Researcher: This site, on a flagellar protein from Candidatus Marinimicrobia, poses a mixed chemical problem: a strand edge needs hydrogen bonds, hydrophobic side chains need cover, and positive charges sit nearby.

The target sequence is: MDQVRSVPRTGSPGAVTDTRPASDVTPFSEILGNKIKESDGLKFSAHAVRRLDDRGIMLSQNELSRLESGVQKMVDKGAQSSLLLMDDNAYIVSVKNRTVITAMDMQAARENVFTNIDSVAFL

The starting 63-residue minibinder is: SENIIDFIFEFLEEFNISDEERKEITELLRLFIRTGGTLIIILDDNSITIEFGGIRIEFPKKN

Modelled complex:
Amino acid sequence: MDQVRSVPRTGSPGAVTDTRPASDVTPFSEILGNKIKESDGLKFSAHAVRRLDDRGIMLSQNELSRLESGVQKMVDKGAQSSLLLMDDNAYIVSVKNRTVITAMDMQAARENVFTNIDSVAFL
Amino acid sequence: SENIIDFIFEFLEEFNISDEERKEITELLRLFIRTGGTLIIILDDNSITIEFGGIRIEFPKKN
């Protein structure tokens, strides 16, 4: 019955069709530690980690791979700063640094002004 | 889904696209929604490019 940091177990997009026992997932900070040890991997800023933790967003290995692949595609297009949209979340990524700068849900993204990005990808 | 289409057009509203360009983009978005994959928008100094499945639509930026 332990709560992941400020994460409601209900209302997660992953639980919309049926009840999922996904409340005991690995904390995202631990996942980041493992990814940092892999060279050329996608990095997450402290701010992005806090935003994901606050919203209870736990990226699976599949979701991390999709983000990494998306960033690589933006590298191939010569992008430097991208907005990546995956599922119901938005990620601002410094493609130059391969670093997720912040994360937000789609509602917050629709209310934001994105003035310093040069590309958008829908994954 | 419709949230993605709405988001794309709300995002593109900053660039004052024409009705004709909007029709072209809508057709590409419907293909994207039907088939999945990755849709990319590139914002250059003078143009906007939308890419999906090897299809590219490029149009000039307007004030």

How do they meet?

Modeller: The binder's first strand pairs with target D118, V120 and F122, while its first helix covers the adjoining hydrophobic surface. All structures and binding effects here are computed, not measured. Each step edits the template, meaning the best binder so far.

Researcher: Would you keep the I8V and I40M variant or drop it?

Modeller: Keep it as the template; predicted binding improves greatly. V8, in the first helix, still touches target F122. On the first strand, M40 retains target M74 and also reaches K77. Its longer, flexible chain may explain the gain, but neither edit appears alone.

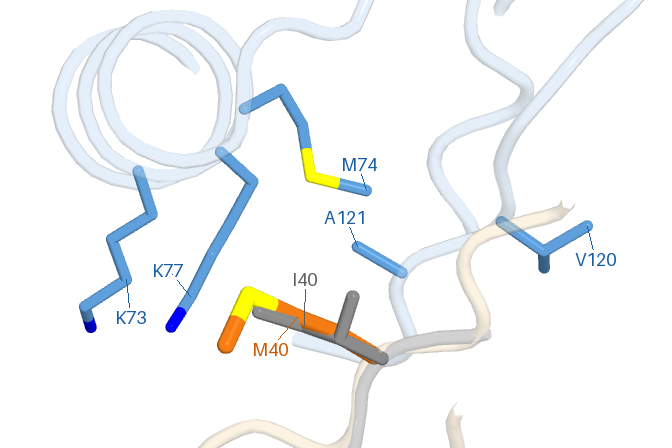
I40M near target M74 and K77, with the old side chain gray, the new one orange and target residues blue. Only one of the repeated predictions is pictured each time, with dashes for its possible hydrogen bonds; the discussion ignores those that don't recur across predictions.

Researcher: Would swapping the template for the L39I and L43V variant improve our hit?

Modeller: No, a large predicted setback. These first-strand leucines make backbone hydrogen bonds to target F122 and D118, respectively. Branching nearer the backbone might spoil their packing, but the variant has no reliable bound structure to check.

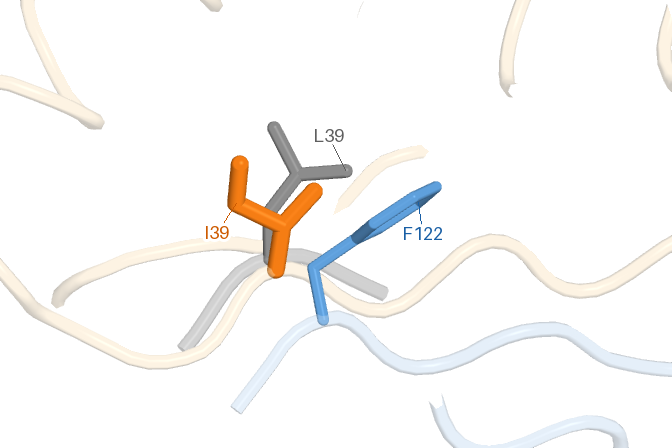
L39I beside target F122.

Researcher: Is I41K with E51D worth synthesizing for tighter binding?

Modeller: No, it is predicted to bind far worse, and its placement is uncertain. I41 pairs with and rests against target V120, while second-strand E51 forms a salt bridge with target K77. Burying a lysine and shortening the acid could both be costly.

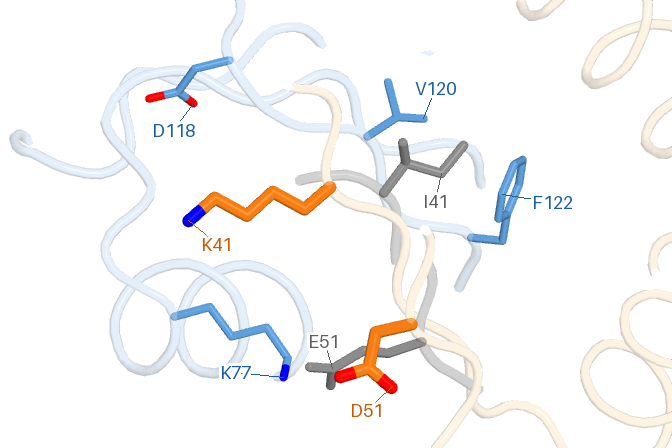
I41K and E51D with target K77, D118, V120 and F122.

Researcher: Quick question: do F11S and L43G make it bind better?

Modeller: No, modelled binding is far worse, with no dependable docking. F11, in the first helix, covers target F114, I117 and V120, and L43 lies against target D118. Serine and glycine presumably strip away much of that packing.

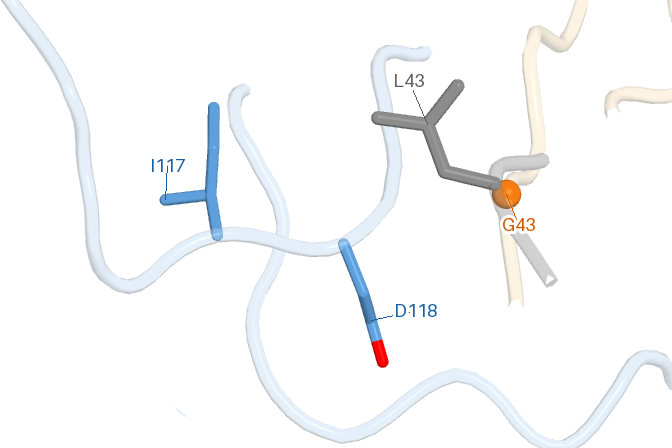
L43G near target I117 and D118.

Researcher: Could F32E with T38M boost binding?

Modeller: No, a sharp reduction is expected. Second-helix F32 touches target F122, and loop residue T38 hydrogen-bonds to target K73. The new contacts are unresolved, but an acid seems ill suited to an aromatic neighbour, and methionine lacks threonine's hydroxyl.

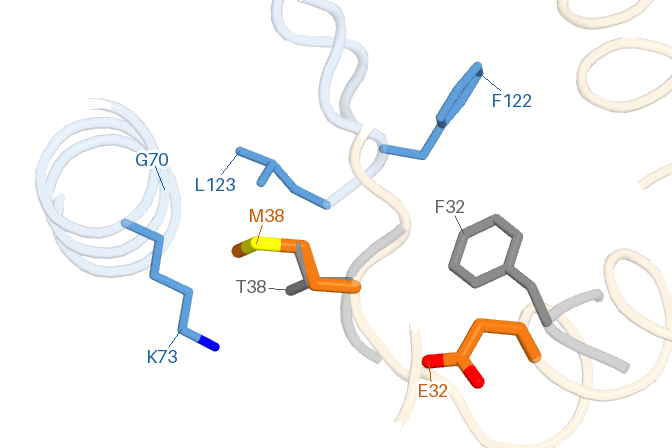
T38M and F32E with target K73, F122 and L123.

Researcher: Suppose someone swaps in F7R and L39A. Is that an upgrade?

Modeller: No, a large predicted downgrade. From the first helix, F7 contacts target L83, L85, M106, A109, R110, F114 and F122. R7 keeps only R110, bonding to its backbone while bringing like charges together. A39 preserves the strand pairing. Lost hydrophobic cover is a plausible cause, though both edits may contribute.

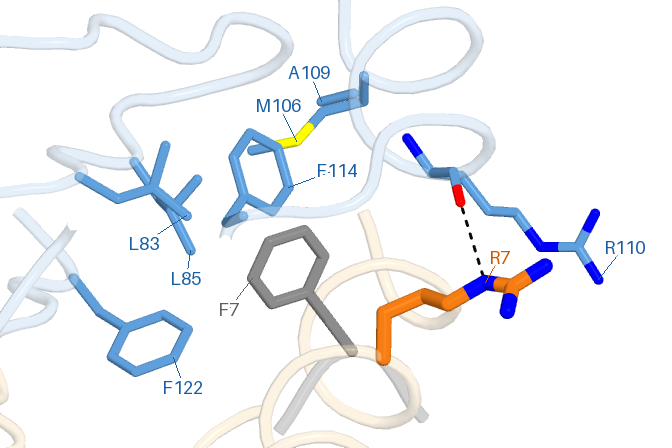
F7R among target L83, L85, M106, R110, F114 and F122.

Researcher: Keep or drop E10I with G37A?

Modeller: Drop it; computed binding suffers badly, and no clear bound arrangement emerges. Isoleucine cannot replace the salt bridge from first-helix E10 to target R110. G37 only grazes target F122 and L123, but its loop may need glycine's flexibility.

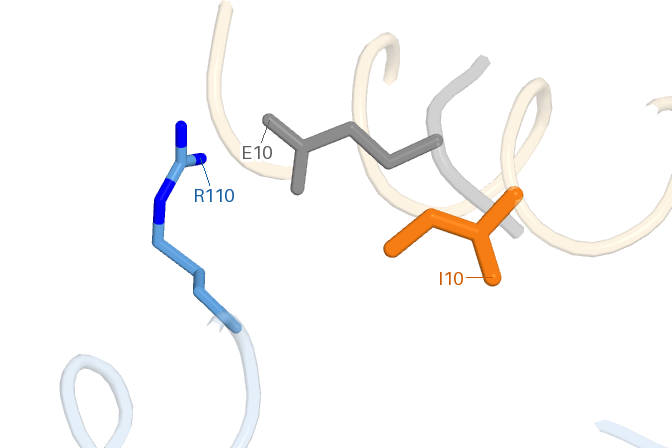
E10I beside target R110.

Researcher: Would E10D with L39I improve on the template?

Modeller: No, the prediction is a major setback. Yet D10 keeps the bridge to target R110, I39 still pairs with target F122, and binder I41 gains contact with that ring. The contacts don't explain this loss.

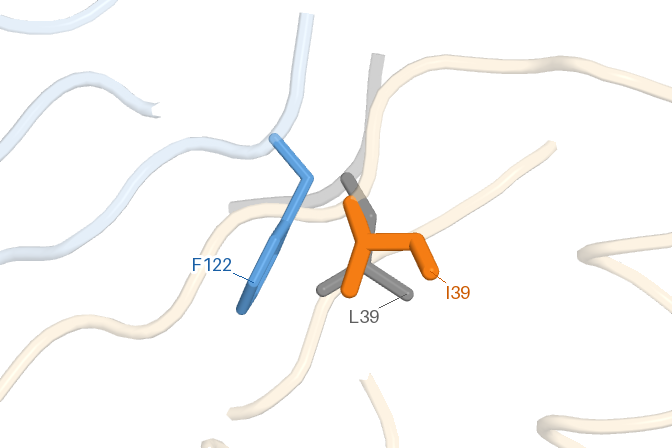
L39I next to target F122.

Researcher: Is T38E worth synthesizing?

Modeller: Yes, likely worth it: predicted binding improves, making this the template. The loop's hydrogen bond to target K73 becomes a salt bridge, and E38 also meets target L123. This edit stands alone, and glutamate's charge and reach probably account for the benefit.

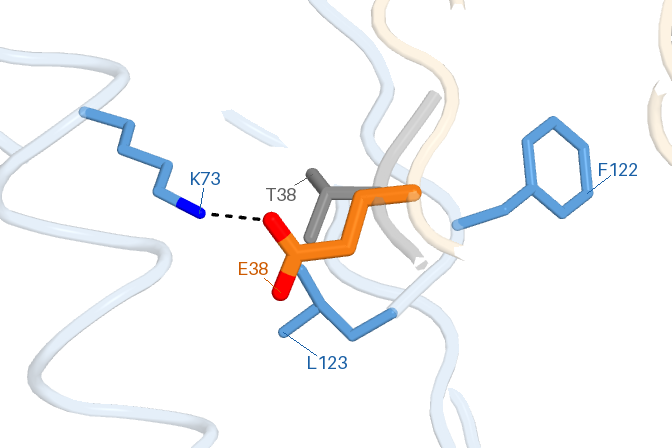
T38E with target K73, F122 and L123.

Researcher: Do L43F and K61R make it bind better?

Modeller: No, it binds far worse in the prediction. Loop position 61 has no lasting target contact either way. F43 keeps target D118 and adds S119 and V120, but binder F7 loses target F114 and binder F11 loses target S119. The bulky ring may displace the helix.

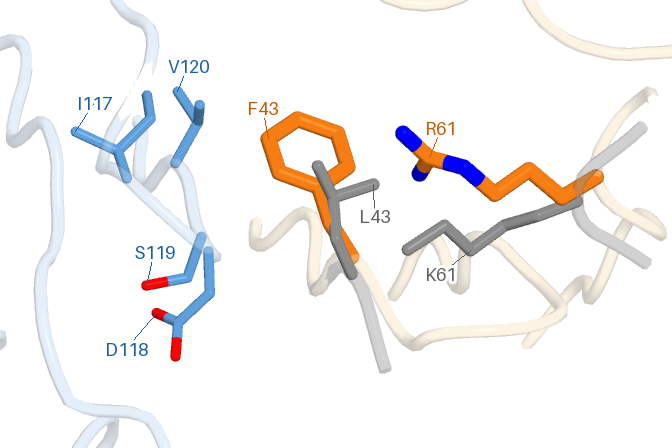
L43F and K61R, shown with target I117, D118, S119 and V120.

Researcher: Could F7M with G37I strengthen binding?

Modeller: No, it is expected to weaken greatly, and the complex cannot be modelled with confidence. Methionine may fill the target's hydrophobic patch less well than F7's ring, while isoleucine may strain the loop.

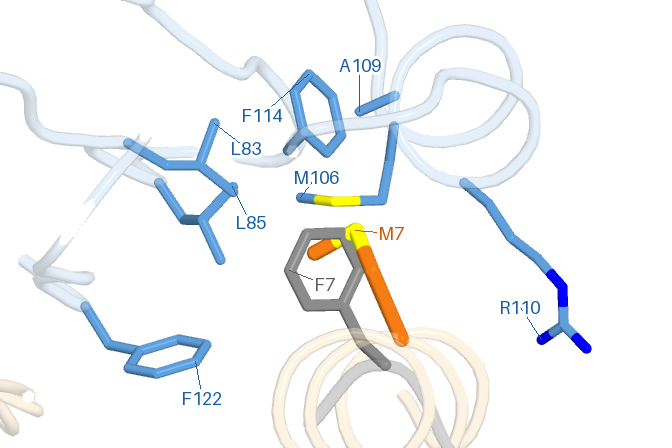
F7M among target L83, L85, M106, R110, F114 and F122.

Researcher: Suppose G37A and E38A go in. An upgrade?

Modeller: No, a steep computed downgrade, without a trustworthy structure. A38 cannot form the salt bridge to target K73. Every replacement of G37 so far accompanies a loss, but always alongside another edit, so its share is unknown.

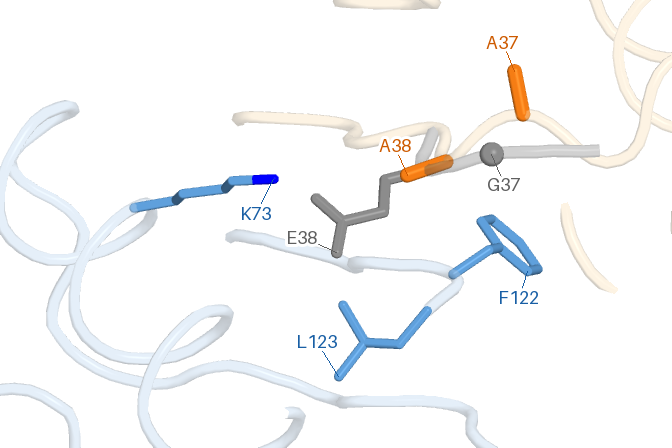
E38A and G37A near target K73, F122 and L123.

Researcher: Would you keep or drop M40L with D44R?

Modeller: Keep it; predicted binding improves, and it becomes the template. Like M40, L40 touches target M74, K77 and A121. Loop residue D44 has no stable partner, whereas R44 hydrogen-bonds to the backbone of target K77. That bond may help, as may leucine's fit.

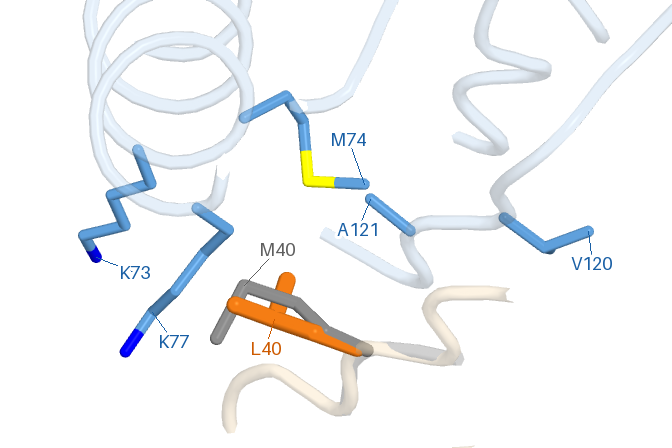
M40L with target M74, K77 and A121.

Researcher: Would switching to L39K with L43Q improve our hit?

Modeller: No, a severe predicted setback, leaving the binding geometry unclear. The leucines against target F122 and D118 both turn polar, which suggests the strand needs hydrophobic packing as well as backbone bonds.

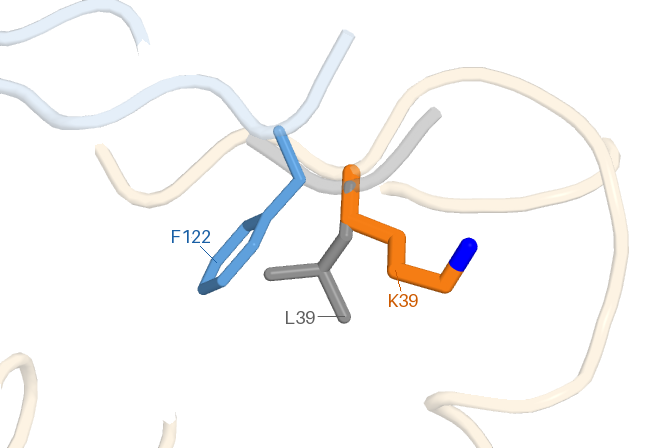
L39K beside target F122.

Researcher: Is E13R with L43F worth making?

Modeller: No, it is predicted to bind worse. Loop position 13 makes no persistent contact before or after. F43 adds target S119, while the binder's F7 and F11 again lose target F114 and S119. New contacts elsewhere, including F11 with target L83, may soften the loss.

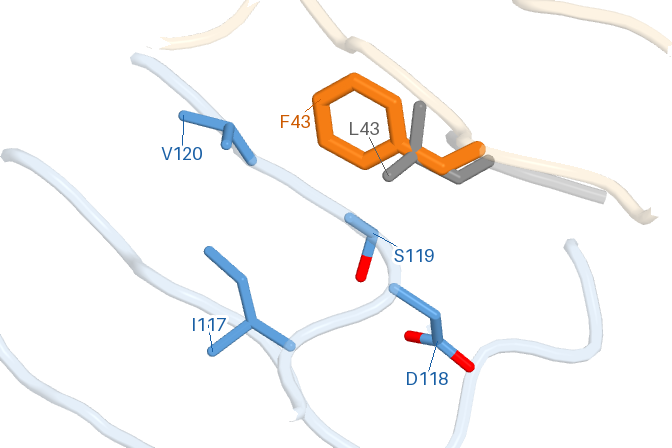
L43F near target I117, D118, S119 and V120.

Researcher: Does I42L with L43F bind better?

Modeller: No, computed binding falls a long way. On the first strand, L42 touches target K77 just as I42 does. F43 reaches target S119 and V120, and the same helix contacts disappear. The repetition points to crowding by phenylalanine, although L43F is never isolated.

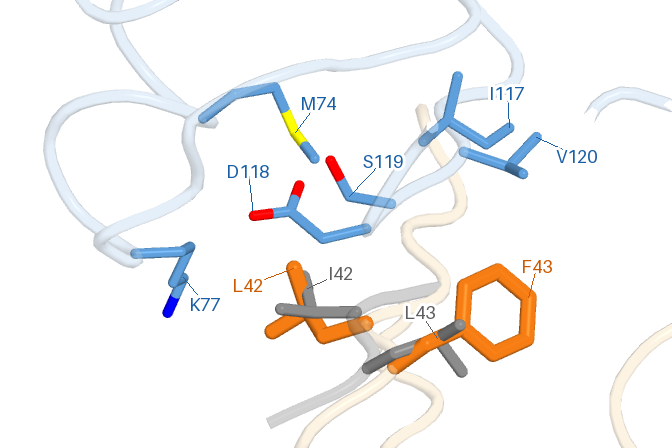
L43F and I42L with target K77, D118, S119 and V120.

Researcher: Could E10R boost binding?

Modeller: No, predicted binding stays about level, so the template stands. R10 trades the salt bridge with target R110 for a hydrogen bond to its backbone, and binder F7 loses target F122. That bridge therefore looks replaceable, at least by another polar contact.

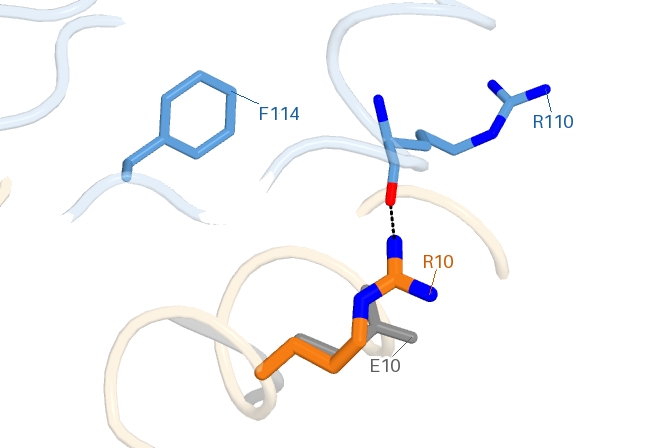
E10R near target R110 and F114.

Researcher: Which design comes out best?

Modeller: The one carrying I8V, T38E, I40L and D44R, which has a confidently modelled interface and is predicted to bind far better than the start.

Its sequence is: SENIIDFVFEFLEEFNISDEERKEITELLRLFIRTGGELLIILRDNSITIEFGGIRIEFPKKN

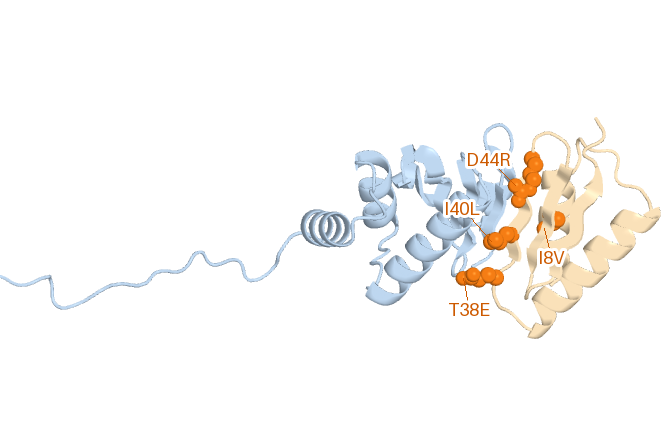
The final complex, with the target pale blue, the binder pale orange and side chains that differ from the start as orange spheres.

Researcher: What does this target want from a binder?

Modeller: The predictions favor a hydrophobic strand, with L39, I41 and L43 pairing along target F122, V120 and D118, and leucine or methionine at 40 against target M74 and K77. Aromatic F7 and F11 cover the hydrophobic face, while V8 and F32 flank target F122. Around that core, they favor E38 by target K73, E51 by target K77, R44 reaching that lysine's backbone, and a long polar side chain at 10 for target R110.

They disfavor charged or tiny side chains in the core, isoleucine at 39, phenylalanine at 43 and replacing G37, though each of those warnings rests on paired edits.